# Side-chain replacements in a minibinder against an Lrp/AsnC regulator

The target was an Lrp/AsnC family transcriptional regulator from Candidatus Bathyarchaeota archaeon.

Target sequence: MNIDTLDKKILNFLQKDARISFVKIAKQLGVSEGTVHLRVKKLIEEGVIKGFYTILDPEKIGLPIRAFIGLQADPSLYESILKKLSEINGVCGIYDVTGEFSALIDVKVGDKVELTRVIDQVGAIPGVKNTVTMLVLRVLKEDFGVTIR

Starting binder: GERQYDAHRRAAMERAFREALRLEAAGNDEALVQAFDDFPAELRAAKRRYGVPDDDDDGMYYTYSYLRYKNR

This is the structural model for those sequences.
């Protein structure tokens, strides 16, 4: 699916406020409400809009510890490692990356004990050779929207 | 009241989604746009008729509800 200029404008409104009324989008863009409905329907059906999520501040819900763990893995076991990583409580992102690490994982937990558990669980997976834990001291910028070209 | 509006909304959604599905299957995007204009307008009028606050625009809810109906 090629997204056109109208689609891009609709997506930008939704990225700023996913609860914005379609009436308001329609008025701003000079189209009918039904046009907005049809375009959003197509964007959802084709996977351009993957879903809607509430963004939480982890610190305020008891998850103040954020870390990234880089790991090096035996290539022959890599797929099983990825599967086991997805099962670890506290892991909220897993990225297949280039460079020194085989994978980079994003961890949010409540305290140092939980962080140690995650580090130990990752290191115990068969085929994991090394881990490097990068504790996040401050989050200075974290945008959940994207610039649409 | 709210109970009367809810009953109206459920019946109207069924009718509107059945028609929209037929129009989409026929490839009639212009008529489908009109159906997507008409249904929310009917619900806004029903809110006024039954004294229910018109405090939400539920566009995304209706879009997902239609997709759920279509994919059943």
């Amino acid at each position: 699916m090629n997204i056109d200029t109208l689609d891009k404008k609709i997506l930008n409104f939704l990225q700023k406020d996913a609860r914005i009324s379609f009436v308001k989008i329609a008025k701003q863009l000079g189209v009918s409400e039904g046009t907005v409905h049809l375009r959003v329907k197509k964007l959802i059906e084709e996977g351009v809009i993957k879903g809607f999520y509430t963004i939480l501040d982890p610190e305020k819900i008891g998850l103040p510890i954020r870390a990234f763990i880089g790991l090096q893995a035996d290539p022959s076991l890599y797929e099983s490692i990825l599967k086991k990583l997805s099962e670890i409580n506290g892991v909220c992102g897993i990225y297949d990356v280039t460079g020194e690490f085989s994978a980079l994982i994003d961890v949010k937990v409540g305290d140092k004990v939980e962080l140690t558990r995650v580090i130990d669980q990752v290191g115990a997976i068969p085929g994991v050779k090394n881990t490097v834990t990068m504790l996040v001291l401050r989050v200075l910028k974290e945008d959940f929207g994207v610039t649409i070209r | 009241g709210e109970r009367q509006y809810d009953a109206h909304r459920r019946a109207a959604m069924e009718r509107a989604f059945r028609e929209a599905l037929r129009l989409e299957a026929a490839g009639n995007d212009e008529a489908l746009v009109q159906a997507f204009d008409d249904f929310p307008a009917e619900l806004r009028a029903a809110k006024r008729r039954y004294g229910v606050p018109d405090d939400d625009d539920d566009g995304m809810y209706y879009t997902y509800s239609y997709l759920r109906y279509k994919n059943r």

All structures and outcomes were computed rather than measured, with each effect judged by comparing predicted interfaces.

## 1. F36Q

In the starting binder, F36 on helix 2 lay against G34, H37, L38 and K41 of a target helix. Variant F36Q showed a loss in predicted affinity, so the starting binder remained the template, the best design so far.

Glutamine reached only H37. Elsewhere, binder P40 left target E33, while binder D57 met target V23. A flexible amide probably covered this helical face less well than the ring had.

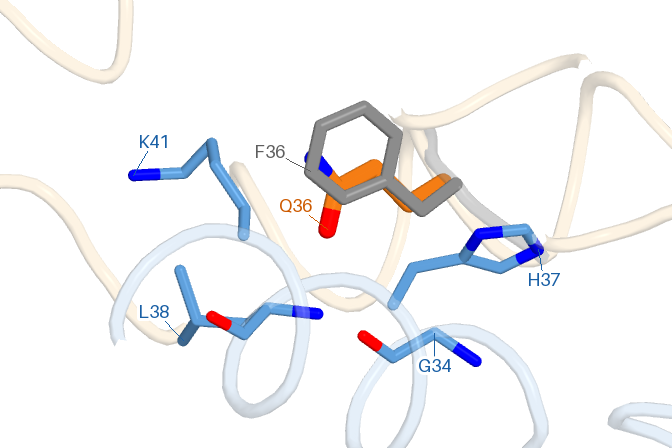
F36Q, with the old side chain in gray, the new one in orange, and target G34, H37, L38 and K41 in blue. These views use one predicted model apiece and draw its polar contacts as dashes; some don't hold up in repeat predictions, and the text doesn't count them.

## 2. L32Y

Binder L32, a turn earlier on helix 2, touched only target L38. With L32Y built in, the target was predicted to find the binder a tighter partner, and this design became the template.

Tyrosine kept L38, extended to target H37 and K41, and hydrogen-bonded to H37. Binder T63 also settled against H37, while binder F36 gave up G34, L38 and K41. The likely advantage was a ring that combined broad packing with a polar tip.

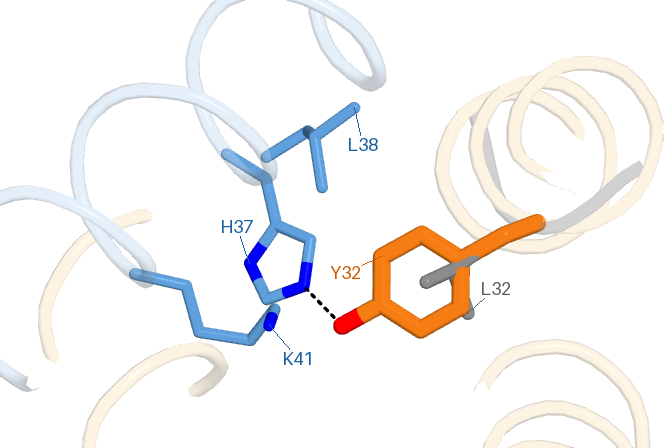
L32Y beside target H37, L38 and K41.

## 3. V33H

Next along helix 2, V33 rested on target G34, T35 and L38. The V33H variant was one to drop, being predicted to bind far worse.

Histidine made a hydrogen bond to T35 but lost G34, and binder Y32 left target H37, bonding to K41 instead. Glycine lets a neighbouring helix come very close, so the bulkier imidazole probably disturbed a fit that suited valine.

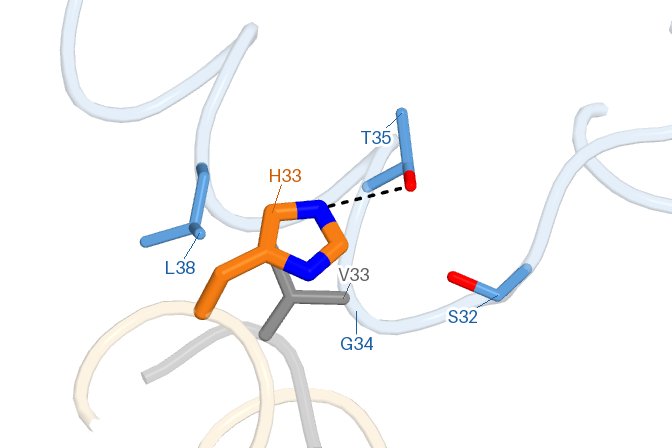
V33H with target S32, G34, T35 and L38.

## 4. R44F

Farther along helix 2, R44 formed a salt bridge with target E33. Against the target, the R44F variant was predicted to perform worse than the template.

Phenylalanine found no lasting partner. The replacement apparently surrendered a charge pair without gaining any packing in return.

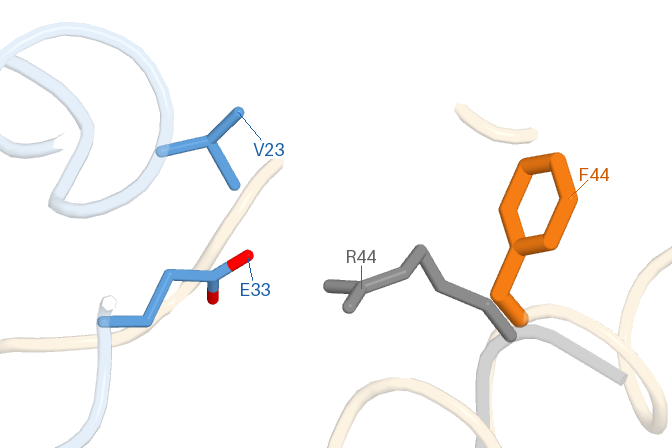
R44F with target V23 and E33.

## 5. R44V

This design put valine in place of the same arginine, the partner of target E33. R44V brought a loss in predicted affinity.

Valine also made no consistent contact with the target. That both a large and a small hydrophobic residue fell short suggested that arginine's charge and reach were what mattered.

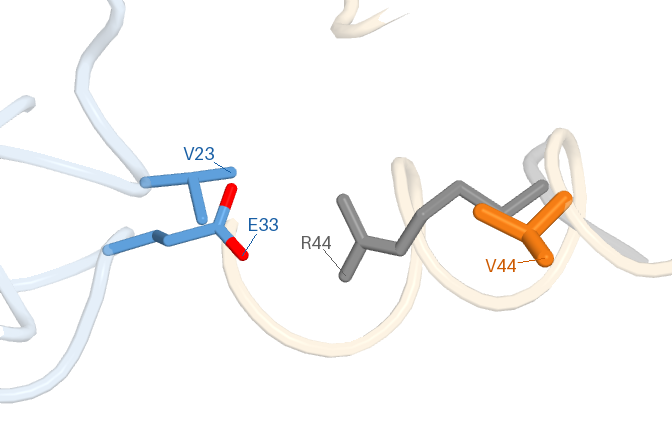
R44V with target V23 and E33.

## 6. D57L

D57, in the binder loop before helix 3, lay against target S21 and V23, with hydrogen bonds to S21 and the V23 backbone. With D57L introduced, the binder was expected to be about as tight a partner as before, and the template kept aspartate.

Leucine retained only the packing against S21, while binder D56 picked up V23. The hydrogen bonds may have been worth little in competition with water, or the neighbour may have compensated.

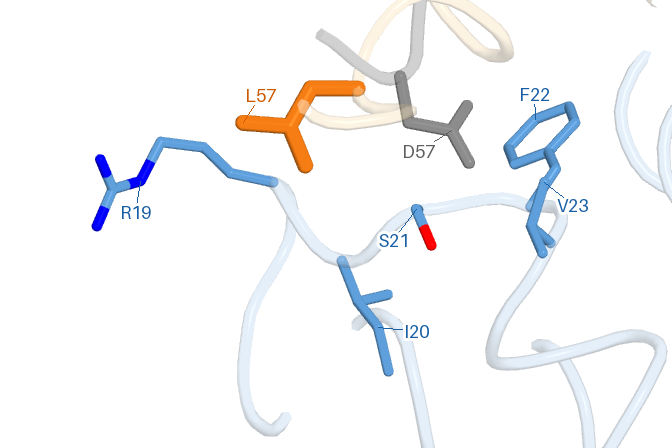
D57L alongside target R19, I20, S21, F22 and V23.

## 7. Y64L

On binder helix 3, Y64 leaned on target I44 and F52. The Y64L variant was a keeper, predicted to bind better, and the template became L32Y/Y64L.

Leucine only grazed those two residues, and binder D57 came near the like charge of target E33, so the contacts did not explain the gain. Possibly a smaller, wholly nonpolar side chain was easier to accommodate beside this hydrophobic patch.

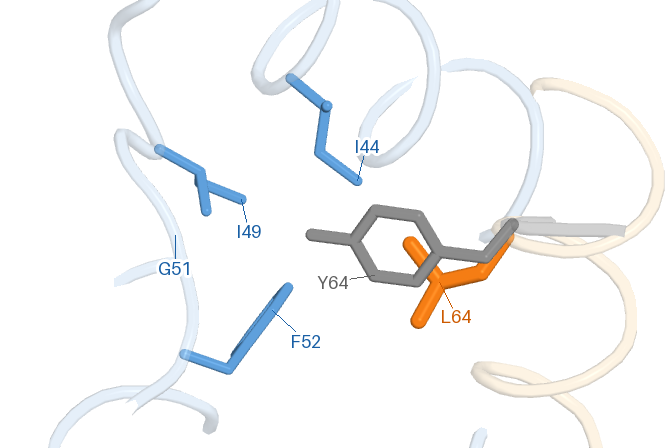
Y64L with target I44, I49, G51 and F52.

## 8. G59T

G59, early in binder helix 3, just brushed target F22. Predicted affinity fell with G59T.

Threonine packed against F22 and hydrogen-bonded to its backbone, which on its face looked favorable. The cost may instead have come from crowding, or from losing glycine's backbone freedom next to the loop.

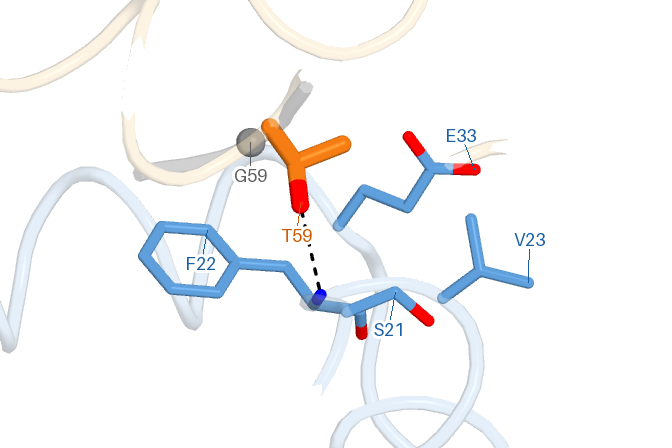
G59T with target S21, F22, V23 and E33.

## 9. E24D

E24 on binder helix 1 paired with target K41 while lying near the like charge of target E45. The E24D variant offered neither gain nor loss in predicted binding and was not carried forward.

Aspartate preserved both the salt bridge and the unfavorable neighbour. The position seemed to accept either length of acidic side chain.

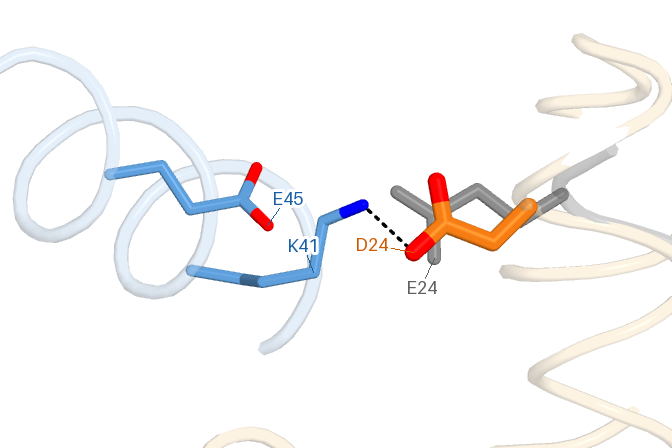
E24D with target K41 and E45.

## 10. T63L

T63 on binder helix 3 hydrogen-bonded to target H37 and lay against H37 and K41. In the prediction, T63L performed on par with the template, which stayed unchanged.

Leucine lost the hydrogen bond but added target F22 and V40, while binder Y66 lost touch with H37. Wider hydrophobic contact plausibly balanced those losses.

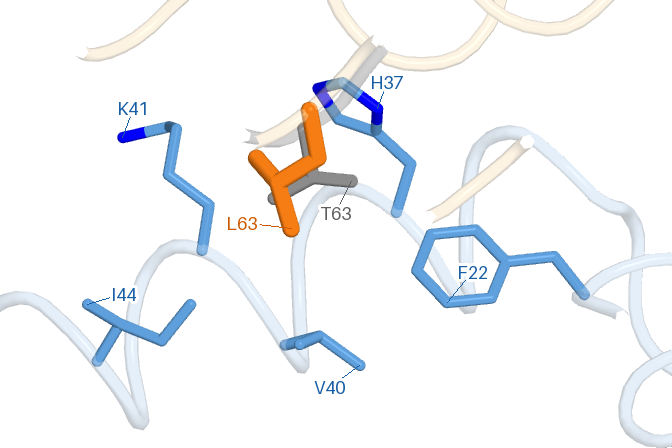
T63L among target F22, H37, V40, K41 and I44.

## 11. A16Y

A16 on binder helix 1 had no regular contact with the target. Variant A16Y left predicted affinity about level, and alanine was retained.

Tyrosine did not engage the target either, presumably because the position was too far from the interface.

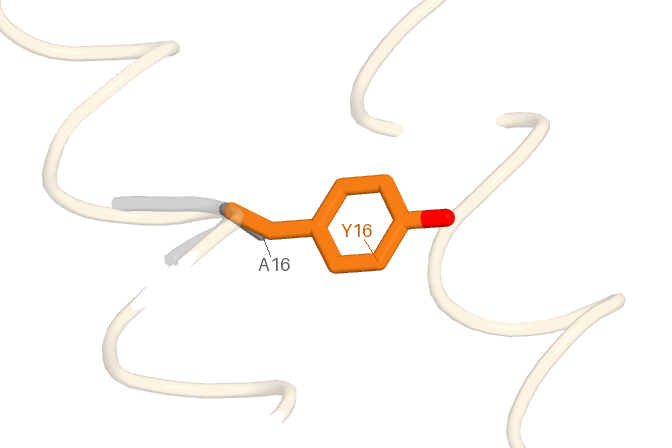
A16Y, with no target residue near enough to be drawn.

## 12. T63I

This design returned to binder T63, with its hydrogen bond to target H37 and its packing against H37 and K41. With T63I in place, the target was predicted to find the binder a looser partner.

Isoleucine gained and lost the same contacts as leucine had, so these did not account for the difference. Its similar bulk, branched closer to the backbone, may have been harder to fit.

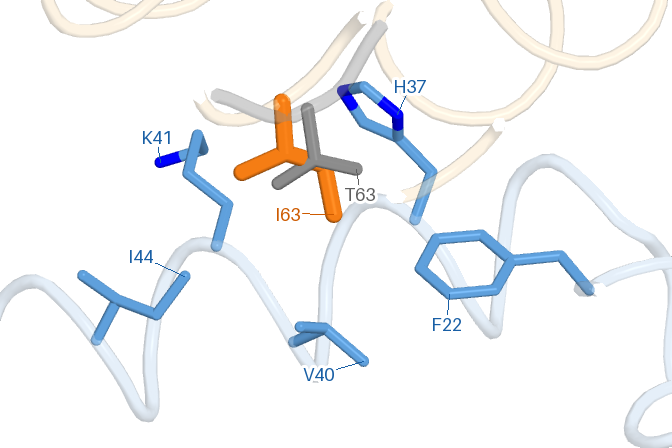
T63I among target F22, H37, V40, K41 and I44.

## 13. M60Y

M60 on binder helix 3 reached into a hydrophobic cluster of target L14, F22, V40 and F52. The M60Y variant was dropped, with far worse modelled binding.

Tyrosine held the two phenylalanines but lost L14 and V40. A rigid ring with a polar hydroxyl probably could not follow the flexible methionine into this nonpolar site.

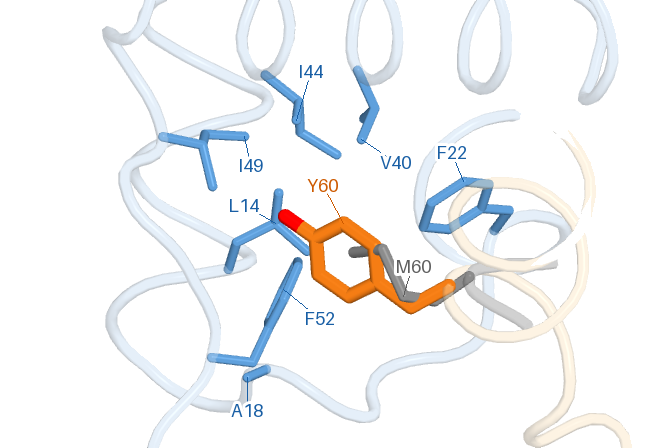
M60Y with target L14, A18, F22, V40, I44, I49 and F52.

## 14. Y32L

Binder Y32, which spanned target H37, L38 and K41 and hydrogen-bonded to H37, was returned to leucine with L64 still present. Against the target, Y32L was computed to perform worse than the template, so tyrosine stayed.

Leucine again touched only L38. Binder T63 and Y66 stopped packing against H37, and binder D29 lost its salt bridge to target K42. A few contacts returned, including binder F36 with target G34, but they evidently did not make up for the tyrosine.

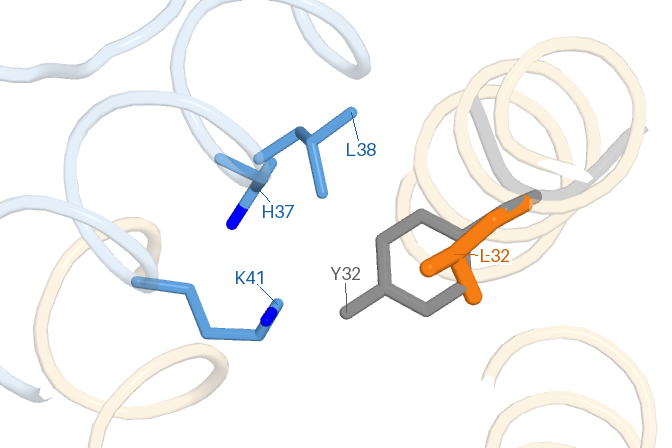
Y32L beside target H37, L38 and K41.

## 15. T63V

Valine, close to threonine in shape, replaced binder T63, the neighbour of target K41 and hydrogen-bond partner of H37. The T63V variant was predicted to bind about equally well and was not adopted.

Like leucine and isoleucine, valine touched target F22, H37, V40 and K41 without the hydrogen bond. Branching near the backbone was therefore tolerated, and isoleucine's difficulty may have lain in combining it with extra length.

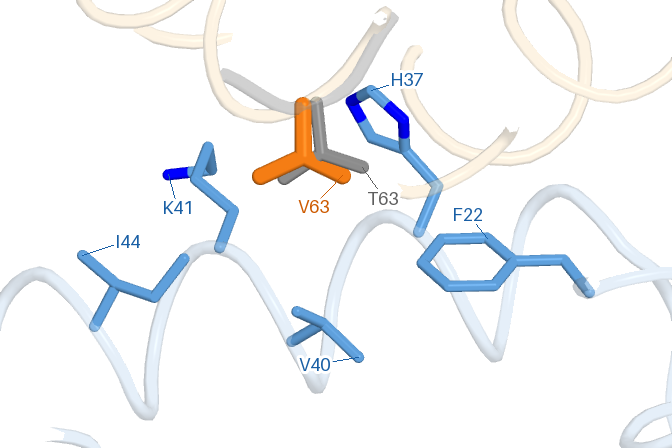
T63V among target F22, H37, V40, K41 and I44.

## 16. K70N

Near the end of binder helix 3, K70 formed a salt bridge with target E45, close to the like charge of target K41. Variant K70N suffered a large loss in predicted affinity.

The binder could not be placed reliably on the target, so its new contacts were unknown. Losing the E45 charge pair was a plausible cause, though an unconfirmed one.

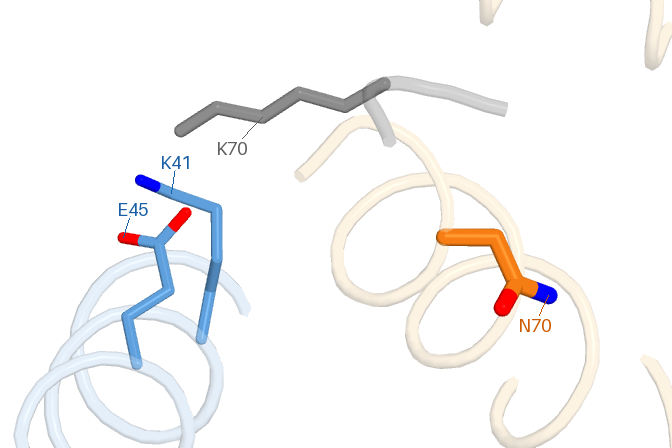
K70N laid onto the template's pose, with target K41 and E45.

## The resulting binder and the target's preferences

The best design was L32Y/Y64L. It was predicted to bind far better than the starting binder, and its interface was modelled with confidence.

Final binder: GERQYDAHRRAAMERAFREALRLEAAGNDEAYVQAFDDFPAELRAAKRRYGVPDDDDDGMYYTLSYLRYKNR

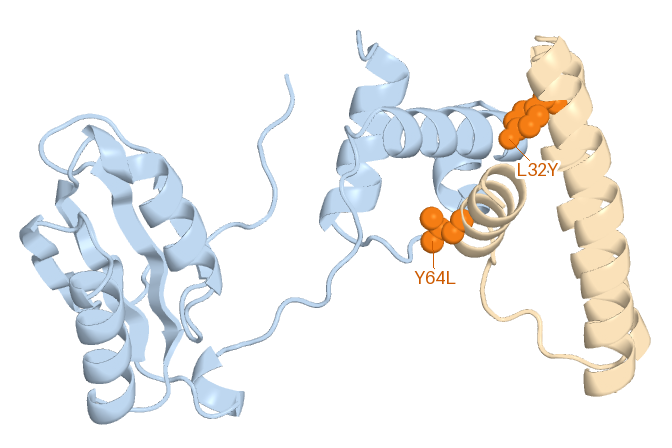
The final complex, with the target in pale blue, the binder in pale orange, and the L32Y/Y64L side chains as orange spheres.

The predictions favored a binder whose helices 2 and 3 met around target H37 and K41. On helix 2, that meant a hydrogen-bonding aromatic at 32 and a compact valine at 33, against target G34. Phenylalanine was preferred to glutamine at 36, although this was tested only before Y32 arrived. On helix 3, they favored glycine at 59, flexible methionine at 60 for the hydrophobic cluster, and leucine over tyrosine at 64. Long, positively charged side chains at 44 and 70 matched target E33 and E45.

Binder positions 16, 24 and 57 tolerated the replacements tried, and 63 accepted threonine, valine or leucine. The predictions argued against isoleucine at 63, against the bulkier residues tried at 33, 59 and 60, even where they added a hydrogen bond, and against removing the positive charge at 44 or 70.